The target was a HIT family protein from Streptococcus, with the sequence: MKNCIFCKEITDSHILYQTPHFKLVFDIDPIQTGHLLLISNVHYGSITELPISALHDLIETQAYLVQLLETQLPIDGVTVASNDNYLMDDKTHFHIHLIPRRKEDGFWDTINIEQLSFSLEPFLEKLKR

The starting design was a minibinder of 63 residues: RLTPEQRPFLRLLLEGVHYQLEDLREERREAKASGGPEAEIRRIERQIAQFQAMRSVFQRQLQ

In silico complex, binder last:
Amino acid sequence: MKNCIFCKEITDSHILYQTPHFKLVFDIDPIQTGHLLLISNVHYGSITELPISALHDLIETQAYLVQLLETQLPIDGVTVASNDNYLMDDKTHFHIHLIPRRKEDGFWDTINIEQLSFSLEPFLEKLKR
Amino acid sequence: RLTPEQRPFLRLLLEGVHYQLEDLREERREAKASGGPEAEIRRIERQIAQFQAMRSVFQRQLQ
């Protein structure tokens, strides 16, 4: 949309791969060699906004890319992450990160975040089926 | 080592790195020409270095 760089400014030459619903590009600020973004073609603010066809495309494409990265780079695996809703930078839209990893590369060891205090019971009640 | 299907992906990544480097180098030229903040120029230079290192990794895997 208006201030979204993913809506306006993905240069065709930066697109590594496309599917019906997504574009693959490098993250411009990679935290590891081969750090990629899979970005939705449509401006979604949350994974919950994706139509079922885009959700199927997302998961299939993610699995395919993870396999390629793990077989073609000297890595131990891939961390897939997405900031949803208000966690996402408001100048972007829905995307997932594919981050190549090695065991004990420190990725999880430096996390220090504020601990929230809330009840899980309302959530657990909704999962009951 | 690599299957025929796997080599096209690495070449795709390498081509992508070359295009990314071209654009970063142009961004750096424009920032310098307009007298952009030194911090912005240093950011672009770090990005260039990261993609140059990435290129070397992909090139080695293709050999």
């Amino acid at each position: 949309m208006k201030n979204c760089i993913f809506c306006k400014e993905i240069t065709d030459s930066h697109i590594l791969y496309q599917t019906p619903h997504f574009k693959l590009v490098f993250d411009i600020d990679p935290i590891q060699t081969g750090h990629l973004l899979l970005i939705s073609n449509v401006h979604y603010g949350s994974i919950t906004e994706l139509p079922i066809s885009a959700l199927h495309d997302l998961i299939e494409t993610q699995a395919y890319l993870v396999q390629l990265l793990e077989t073609q780079l000297p890595i131990d695996g891939v961390t897939v992450a997405s900031n949803d809703n208000y966690l996402m930078d408001d100048k972007t839209h829905f995307h997932i990160h594919l981050i190549p990893r090695r065991k004990e590369d420190g990725f999880w060891d430096t996390i220090n975040i504020e601990q929230l205090s809330f009840s899980l019971e309302p959530f657990l009640e909704k999962l009951k089926r | 080592r690599l299957t025929p299907e796997q080599r096209p992906f690495l070449r795709l990544l390498l081509e992508g790195v070359h295009y990314q480097l071209e654009d970063l180098r142009e961004e750096r030229r424009e920032a310098k020409a307009s007298g952009g903040p030194e911090a912005e120029i240093r950011r672009i230079e770090r990005q260039i270095a990261q993609f140059q290192a990435m290129r070397s990794v992909f090139q080695r895997q293709l050999q």

The binder laid two helices across a largely hydrophobic site centred on the target's Phe26. The first ran from the target's Leu68, Leu69 and Gln72 to its Ser13 and His14, while the second followed the target loop bearing Ile28, Asp29, Pro30 and Thr33. All structures and binding effects described here were computed, and none was measured.

## Mutant 1

Tyr19Asn + Gln20Met ranked higher than the starting design in the prediction. Both positions lay in the first helix. Tyr19 had only rested against the target's Ser13, whereas the shorter Asn19 also hydrogen-bonded to its backbone. Met20 kept contact with target His14 but not Ile28. The new hydrogen bond may explain the gain, though neither substitution was tested alone. Both were carried forward.

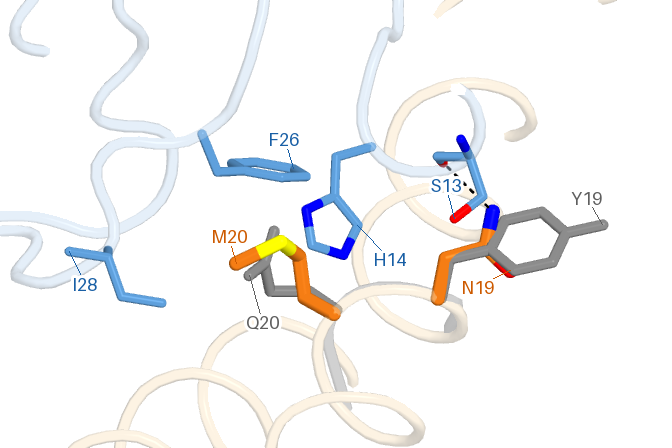
Tyr19Asn and Gln20Met near target Ser13, His14 and Ile28, with old side chains gray, new ones orange and target residues blue. These views use one predicted model apiece and draw its polar contacts as dashes; only those that persist from model to model count as bonds in the text.

## Mutant 2

Asp23Pro + Gln50Met + Phe51Asp came out far behind the best design so far. Pro23 lost the hydrogen bond to target His14, and the binder adopted another pose, with positions 50 and 51 against target Tyr64. Proline disrupts helices, and aspartate is a poor match for the target's nonpolar Phe26, Ile28 and Pro30, so either could have dislodged it.

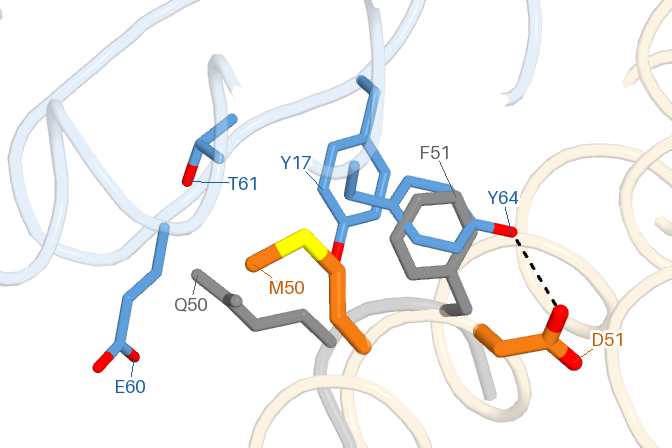
Gln50Met and Phe51Asp near target Thr61 and Tyr64, with the old binder laid onto the new pose.

## Mutant 3

Phe9Arg + Gln50Asp + Met54Ala greatly underperformed in silico, and the binder could not be placed reliably. Phe9 had lain against the target's Leu68, Leu69 and Gln72, and Met54 against its Phe26, Pro30 and Thr33. A charged group and a lone methyl probably covered these surfaces poorly, and Asp50 may have repelled target Asp29.

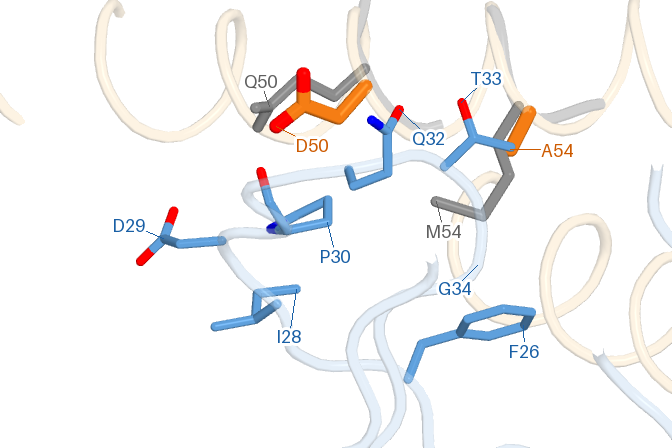
Gln50Asp and Met54Ala near target Phe26, Asp29, Pro30 and Thr33, with the mutant laid onto the earlier pose.

## Mutant 4

Phe9Leu + Phe58Asn ranked far lower, again without a dependable pose. It removed an aromatic ring from each helix, one beside the target's Leu68 and Leu69, the other against its Phe26, Thr33 and Leu73. Smaller leucine and polar asparagine presumably supplied too little hydrophobic surface between them.

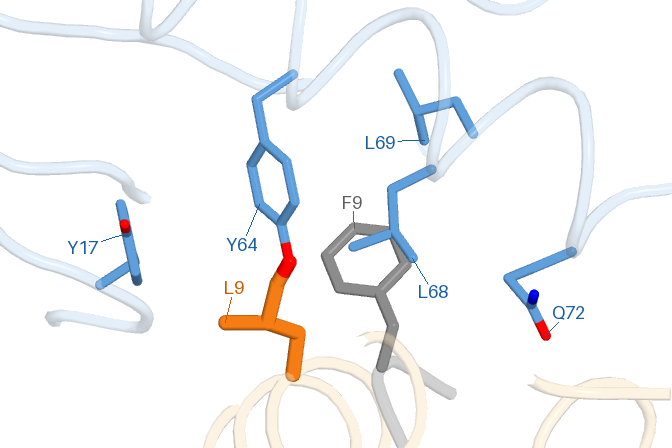
Phe9Leu near target Leu68, Leu69 and Gln72.

## Mutant 5

With Gln47Ile + Phe51Met + Gln61Val, the design fell far behind in the prediction. Ile47 could not keep the hydrogen bond to target Asp29. Met51 only grazed the target's Phe26 and Asp27, and Val61 scarcely reached its Pro74. The binder's Gln50 also lost its hydrogen bond, suggesting that the second helix had loosened despite three hydrophobic replacements.

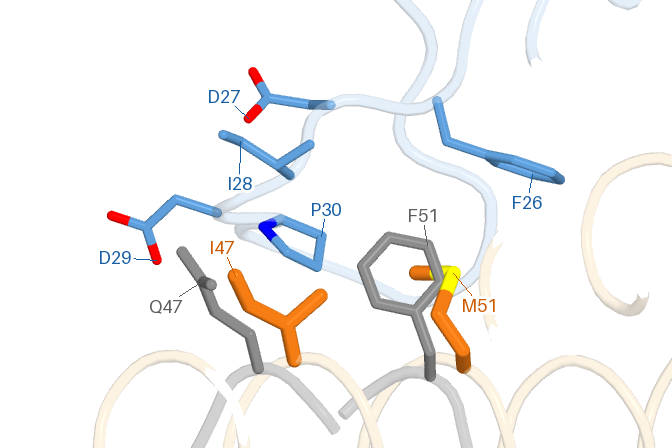
Phe51Met and Gln47Ile beside target residues Phe26 to Pro30.

## Mutant 6

Leu13Ala + Asp23Glu underperformed by a wide margin. Glu23 preserved the hydrogen bond to target His14, but Ala13 hardly reached target Phe26, and the binder's Leu12 lost contact with target Leu16. Lost packing along the first helix seemed the likelier cause, although a cost from the longer acid could not be excluded.

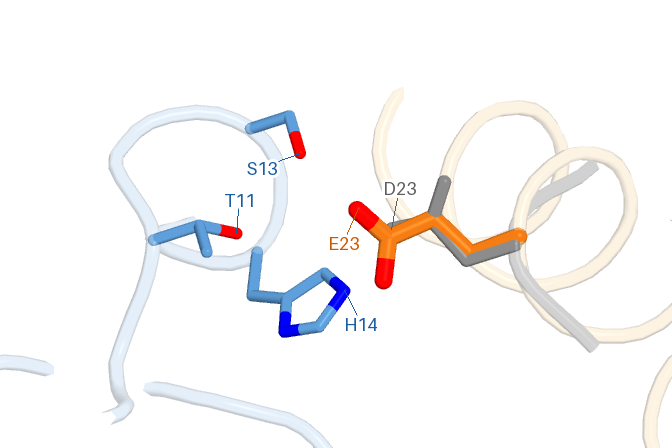
Asp23Glu near target Thr11, Ser13 and His14.

## Mutant 7

Pro4Ile + Phe9Tyr + Asn19Tyr ranked much lower. Position 4, in a loop, made no lasting contact either way. Tyr9 kept the target's Leu68 and Gln72 but lost Leu69, perhaps because its hydroxyl suited that nonpolar surface poorly. Restoring Tyr19 also removed the hydrogen bond to the backbone of target Ser13.

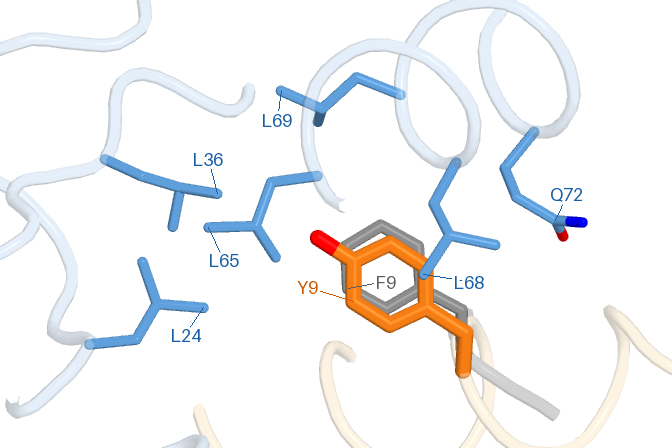
Phe9Tyr near target Leu65, Leu68, Leu69 and Gln72.

## Mutant 8

Leu12Tyr + Gln47Tyr + Gln61Met came out far behind. Tyr12 gained a hydrogen bond to the backbone of target Leu16, Tyr47 lost the one to target Asp29, and Met61 stayed on target Pro74. Some contacts appeared elsewhere, but the binder's Leu24, Gln50 and Phe58 each lost an interaction. Accommodating the larger side chains may have shifted the helices.

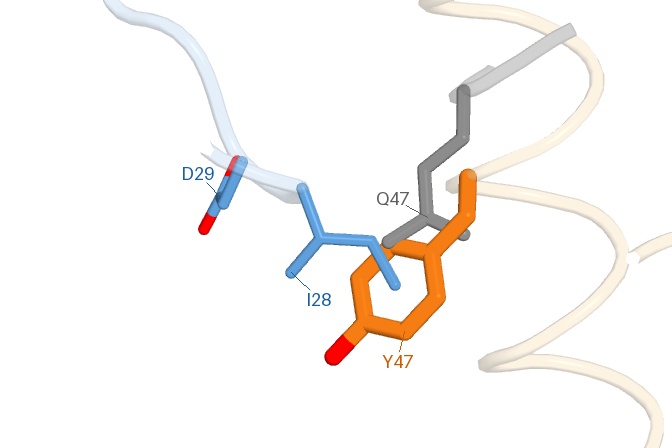
Gln47Tyr beside target Ile28 and Asp29.

## Mutant 9

Arg1Ser + Leu10Thr + Val57Thr ranked about level with the best design so far and was not kept. Position 1 remained off the interface, Thr10 merely brushed the target's Gln72 where leucine had packed, and Thr57 met target Thr33 as the similarly shaped valine had. These positions appeared to tolerate small polar residues.

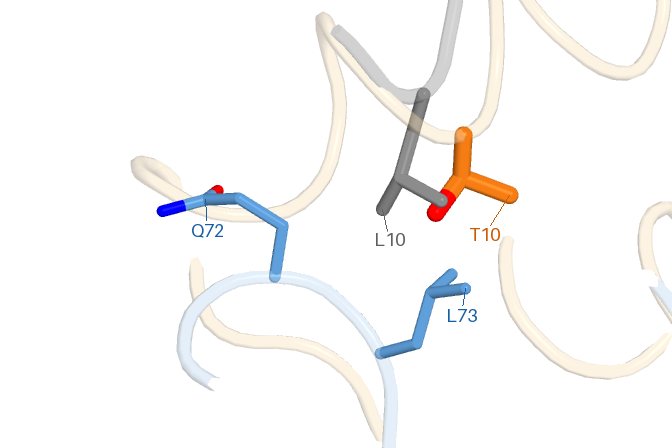
Leu10Thr near target Gln72 and Leu73.

## Mutant 10

Phe9Thr + Met20Ile + Asp23Asn heavily underperformed in silico. Ile20 added contact with target Phe26, and Asn23 still hydrogen-bonded to target His14. However, Thr9 no longer reached target Leu69, and the binder's Leu12 left target Leu16. Replacing the large ring at position 9 plausibly cost more than the added contact returned.

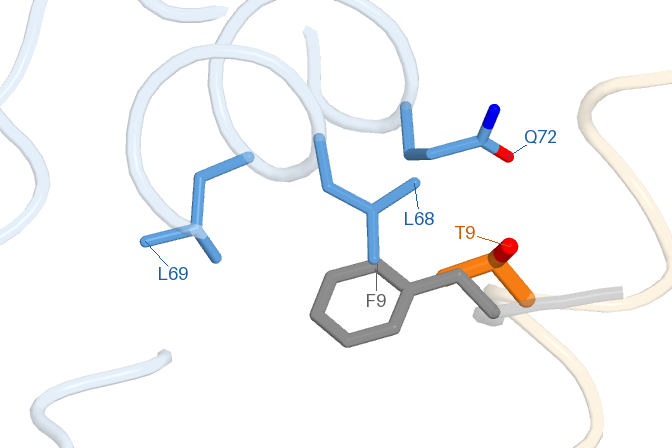
Phe9Thr beside target Leu68, Leu69 and Gln72.

## Mutant 11

Phe9Asn + Leu24Lys + Met54Phe ranked far lower. Asn9 made only a glancing contact with target Leu68, Lys24 left target Ile28, and Phe54 exchanged target Pro30 for Gly34. Binder residues 6 to 8 found new contacts, but Phe51 also lost target Ile28. Polar residues at two hydrophobic positions probably contributed, as may the added bulk at 54.

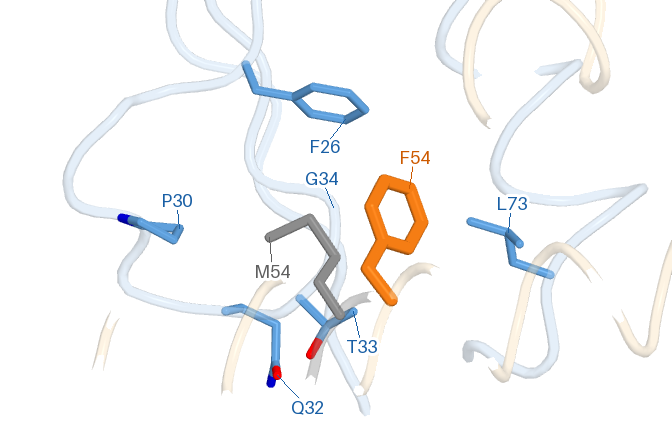
Met54Phe near target Phe26, Pro30, Thr33 and Gly34.

## Mutant 12

Leu13Glu + Gln61Arg finished far behind in the prediction. The original residues had packed against the target's Phe26 and Pro74, respectively. The binder now sat differently, with both replacements hydrogen-bonding around target Ser13. The cost of burying a carboxylate against an aromatic ring could have driven this move.

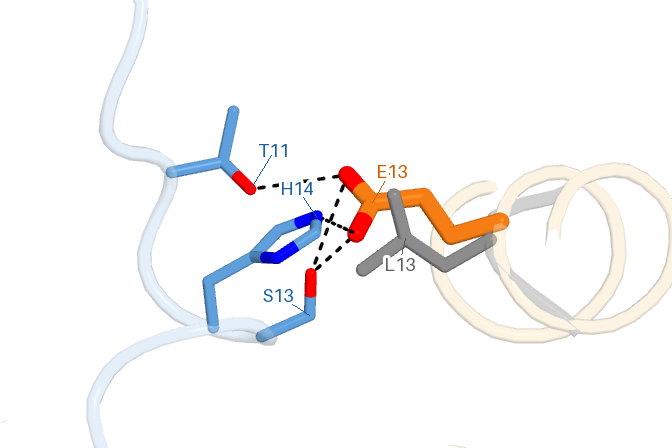
Leu13Glu near target Thr11, Ser13 and His14, with the old binder laid onto the new pose.

## Mutant 13

Asp23Ser + Gln47Tyr + Gln50Lys outperformed the best design so far in silico. Lys50 retained the hydrogen bond to the backbone of target Pro30 and added a salt bridge to target Asp29, which also paired with the binder's Arg46. Tyr47 traded a hydrogen bond to that aspartate for packing against it, and Ser23 still hydrogen-bonded to target His14. Better charge complementarity was a likely reason for the gain. All three substitutions were kept.

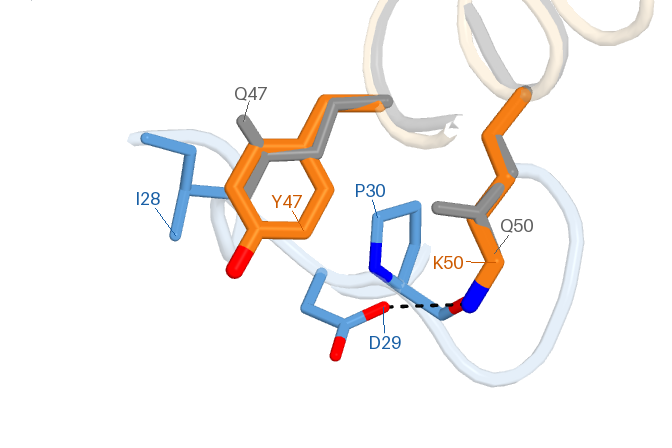
Gln50Lys and Gln47Tyr beside target Ile28, Asp29 and Pro30.

## Mutant 14

Arg1Ser + Arg11Glu + Gln61Met came out ahead in the prediction and became the best design so far. Positions 1 and 11 had no stable target contact, while Met61 offered target Pro74 a less polar partner than glutamine. The binder's Gln6 gained hydrogen bonds with target Gln72, and Phe9 reached target Leu73 as Phe58 left it. The contacts did not reveal which substitution mattered. With Tyr47 and Met61 both now accepted, Leu12Tyr became the main suspect in mutant 8, although the backgrounds differed.

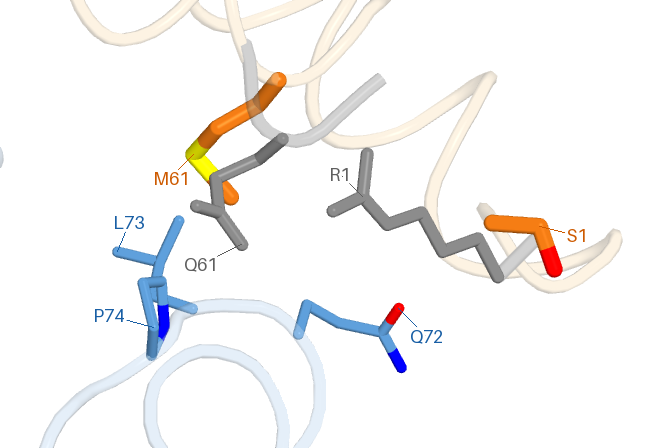
Gln61Met and Arg1Ser with target Gln72, Leu73 and Pro74.

## Mutant 15

Lys50Arg + Phe51Leu ranked far lower. Arg50 kept the salt bridge to target Asp29 but lost the hydrogen bond to the backbone of target Pro30. Leu51 touched only that proline, whereas phenylalanine had also spanned the target's Phe26 and Ile28. Preserving charge and hydrophobicity was apparently insufficient without the matching shapes.

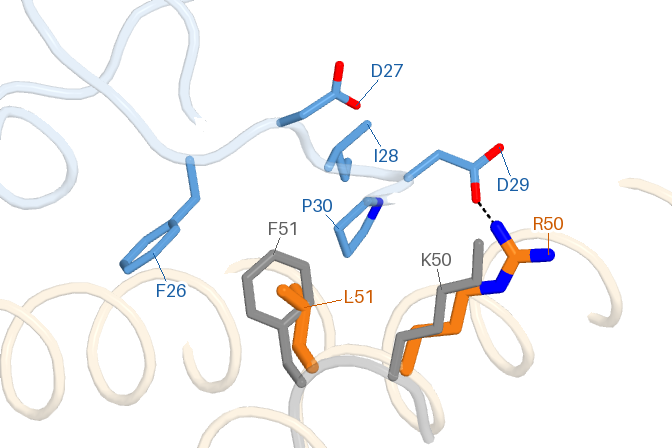
Phe51Leu and Lys50Arg beside target residues Phe26 to Pro30.

## Mutant 16

Phe9Gly + Phe51Asn underperformed severely. Gly9 lost all of the ring's contacts with the target's Leu68, Leu69, Gln72 and Leu73. Asn51 hydrogen-bonded to the backbone of target Ile28 but gave up the packing there. That polar bond probably could not compensate for the two missing rings, and glycine may also have weakened the first helix.

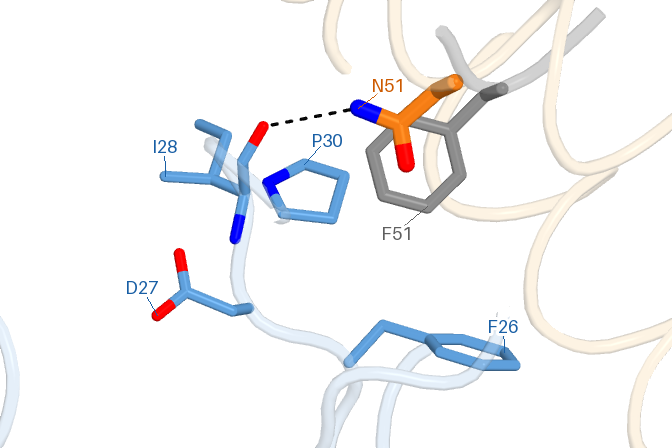
Phe51Asn near target Phe26, Ile28 and Pro30.

## Mutant 17

Val17Tyr + Asn19Glu + Lys50Asn came out far behind, and no trustworthy pose emerged. The binder's Tyr17 may have crowded target Phe26, Glu19 could not donate a hydrogen bond to target Ser13, and Asn50 lacked the charge to pair with target Asp29. Without reliable contacts, these explanations remained tentative.

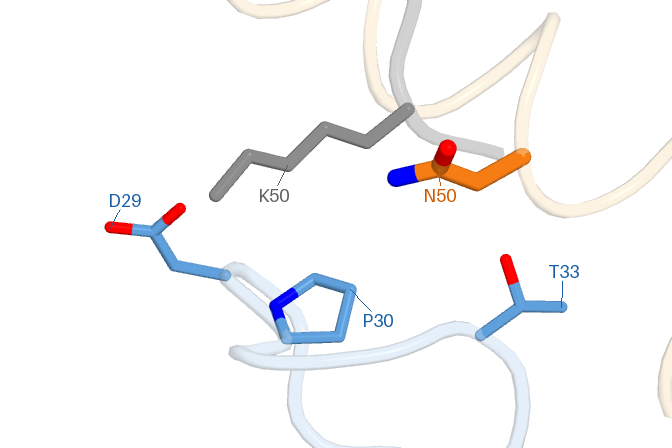
Lys50Asn near target Asp29, Pro30 and Thr33.

## The final design

Mutant 14 was the best overall and ranked far higher than the starting design in the prediction. It carried Arg1Ser + Arg11Glu + Tyr19Asn + Gln20Met + Asp23Ser + Gln47Tyr + Gln50Lys + Gln61Met.

Its sequence was: SLTPEQRPFLELLLEGVHNMLESLREERREAKASGGPEAEIRRIERYIAKFQAMRSVFQRMLQ

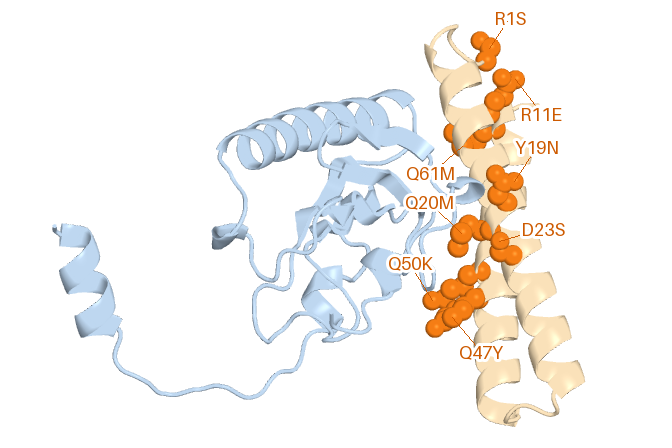
The final complex, with the target pale blue, the binder pale orange and the side chains that differ from the start as orange spheres.

The predictions favored a closely fitted hydrophobic core, with the binder's Phe9 against the target's Leu68, Leu69 and Leu73, and Phe51 across the target's Phe26, Ile28 and Pro30. Every mutant that replaced either ring ranked far lower, although each also carried other substitutions. The binder's Leu13, Val17, Met54 and Phe58 completed the nonpolar cover around target Phe26, and Leu24 met target Ile28.

Around this core, the favored designs had short hydrogen-bonding residues at binder positions 19 and 23, facing the target's Ser13 and His14, and a lysine at 50 that reached both target Asp29 and the backbone of Pro30. Methionines at binder positions 20 and 61 and tyrosine at 47 supplied packing at the edges. The predictions disfavored combinations that shrank the core side chains, made them polar or charged, added aromatic bulk at binder positions 12, 17 or 54, or put proline in the middle of a helix.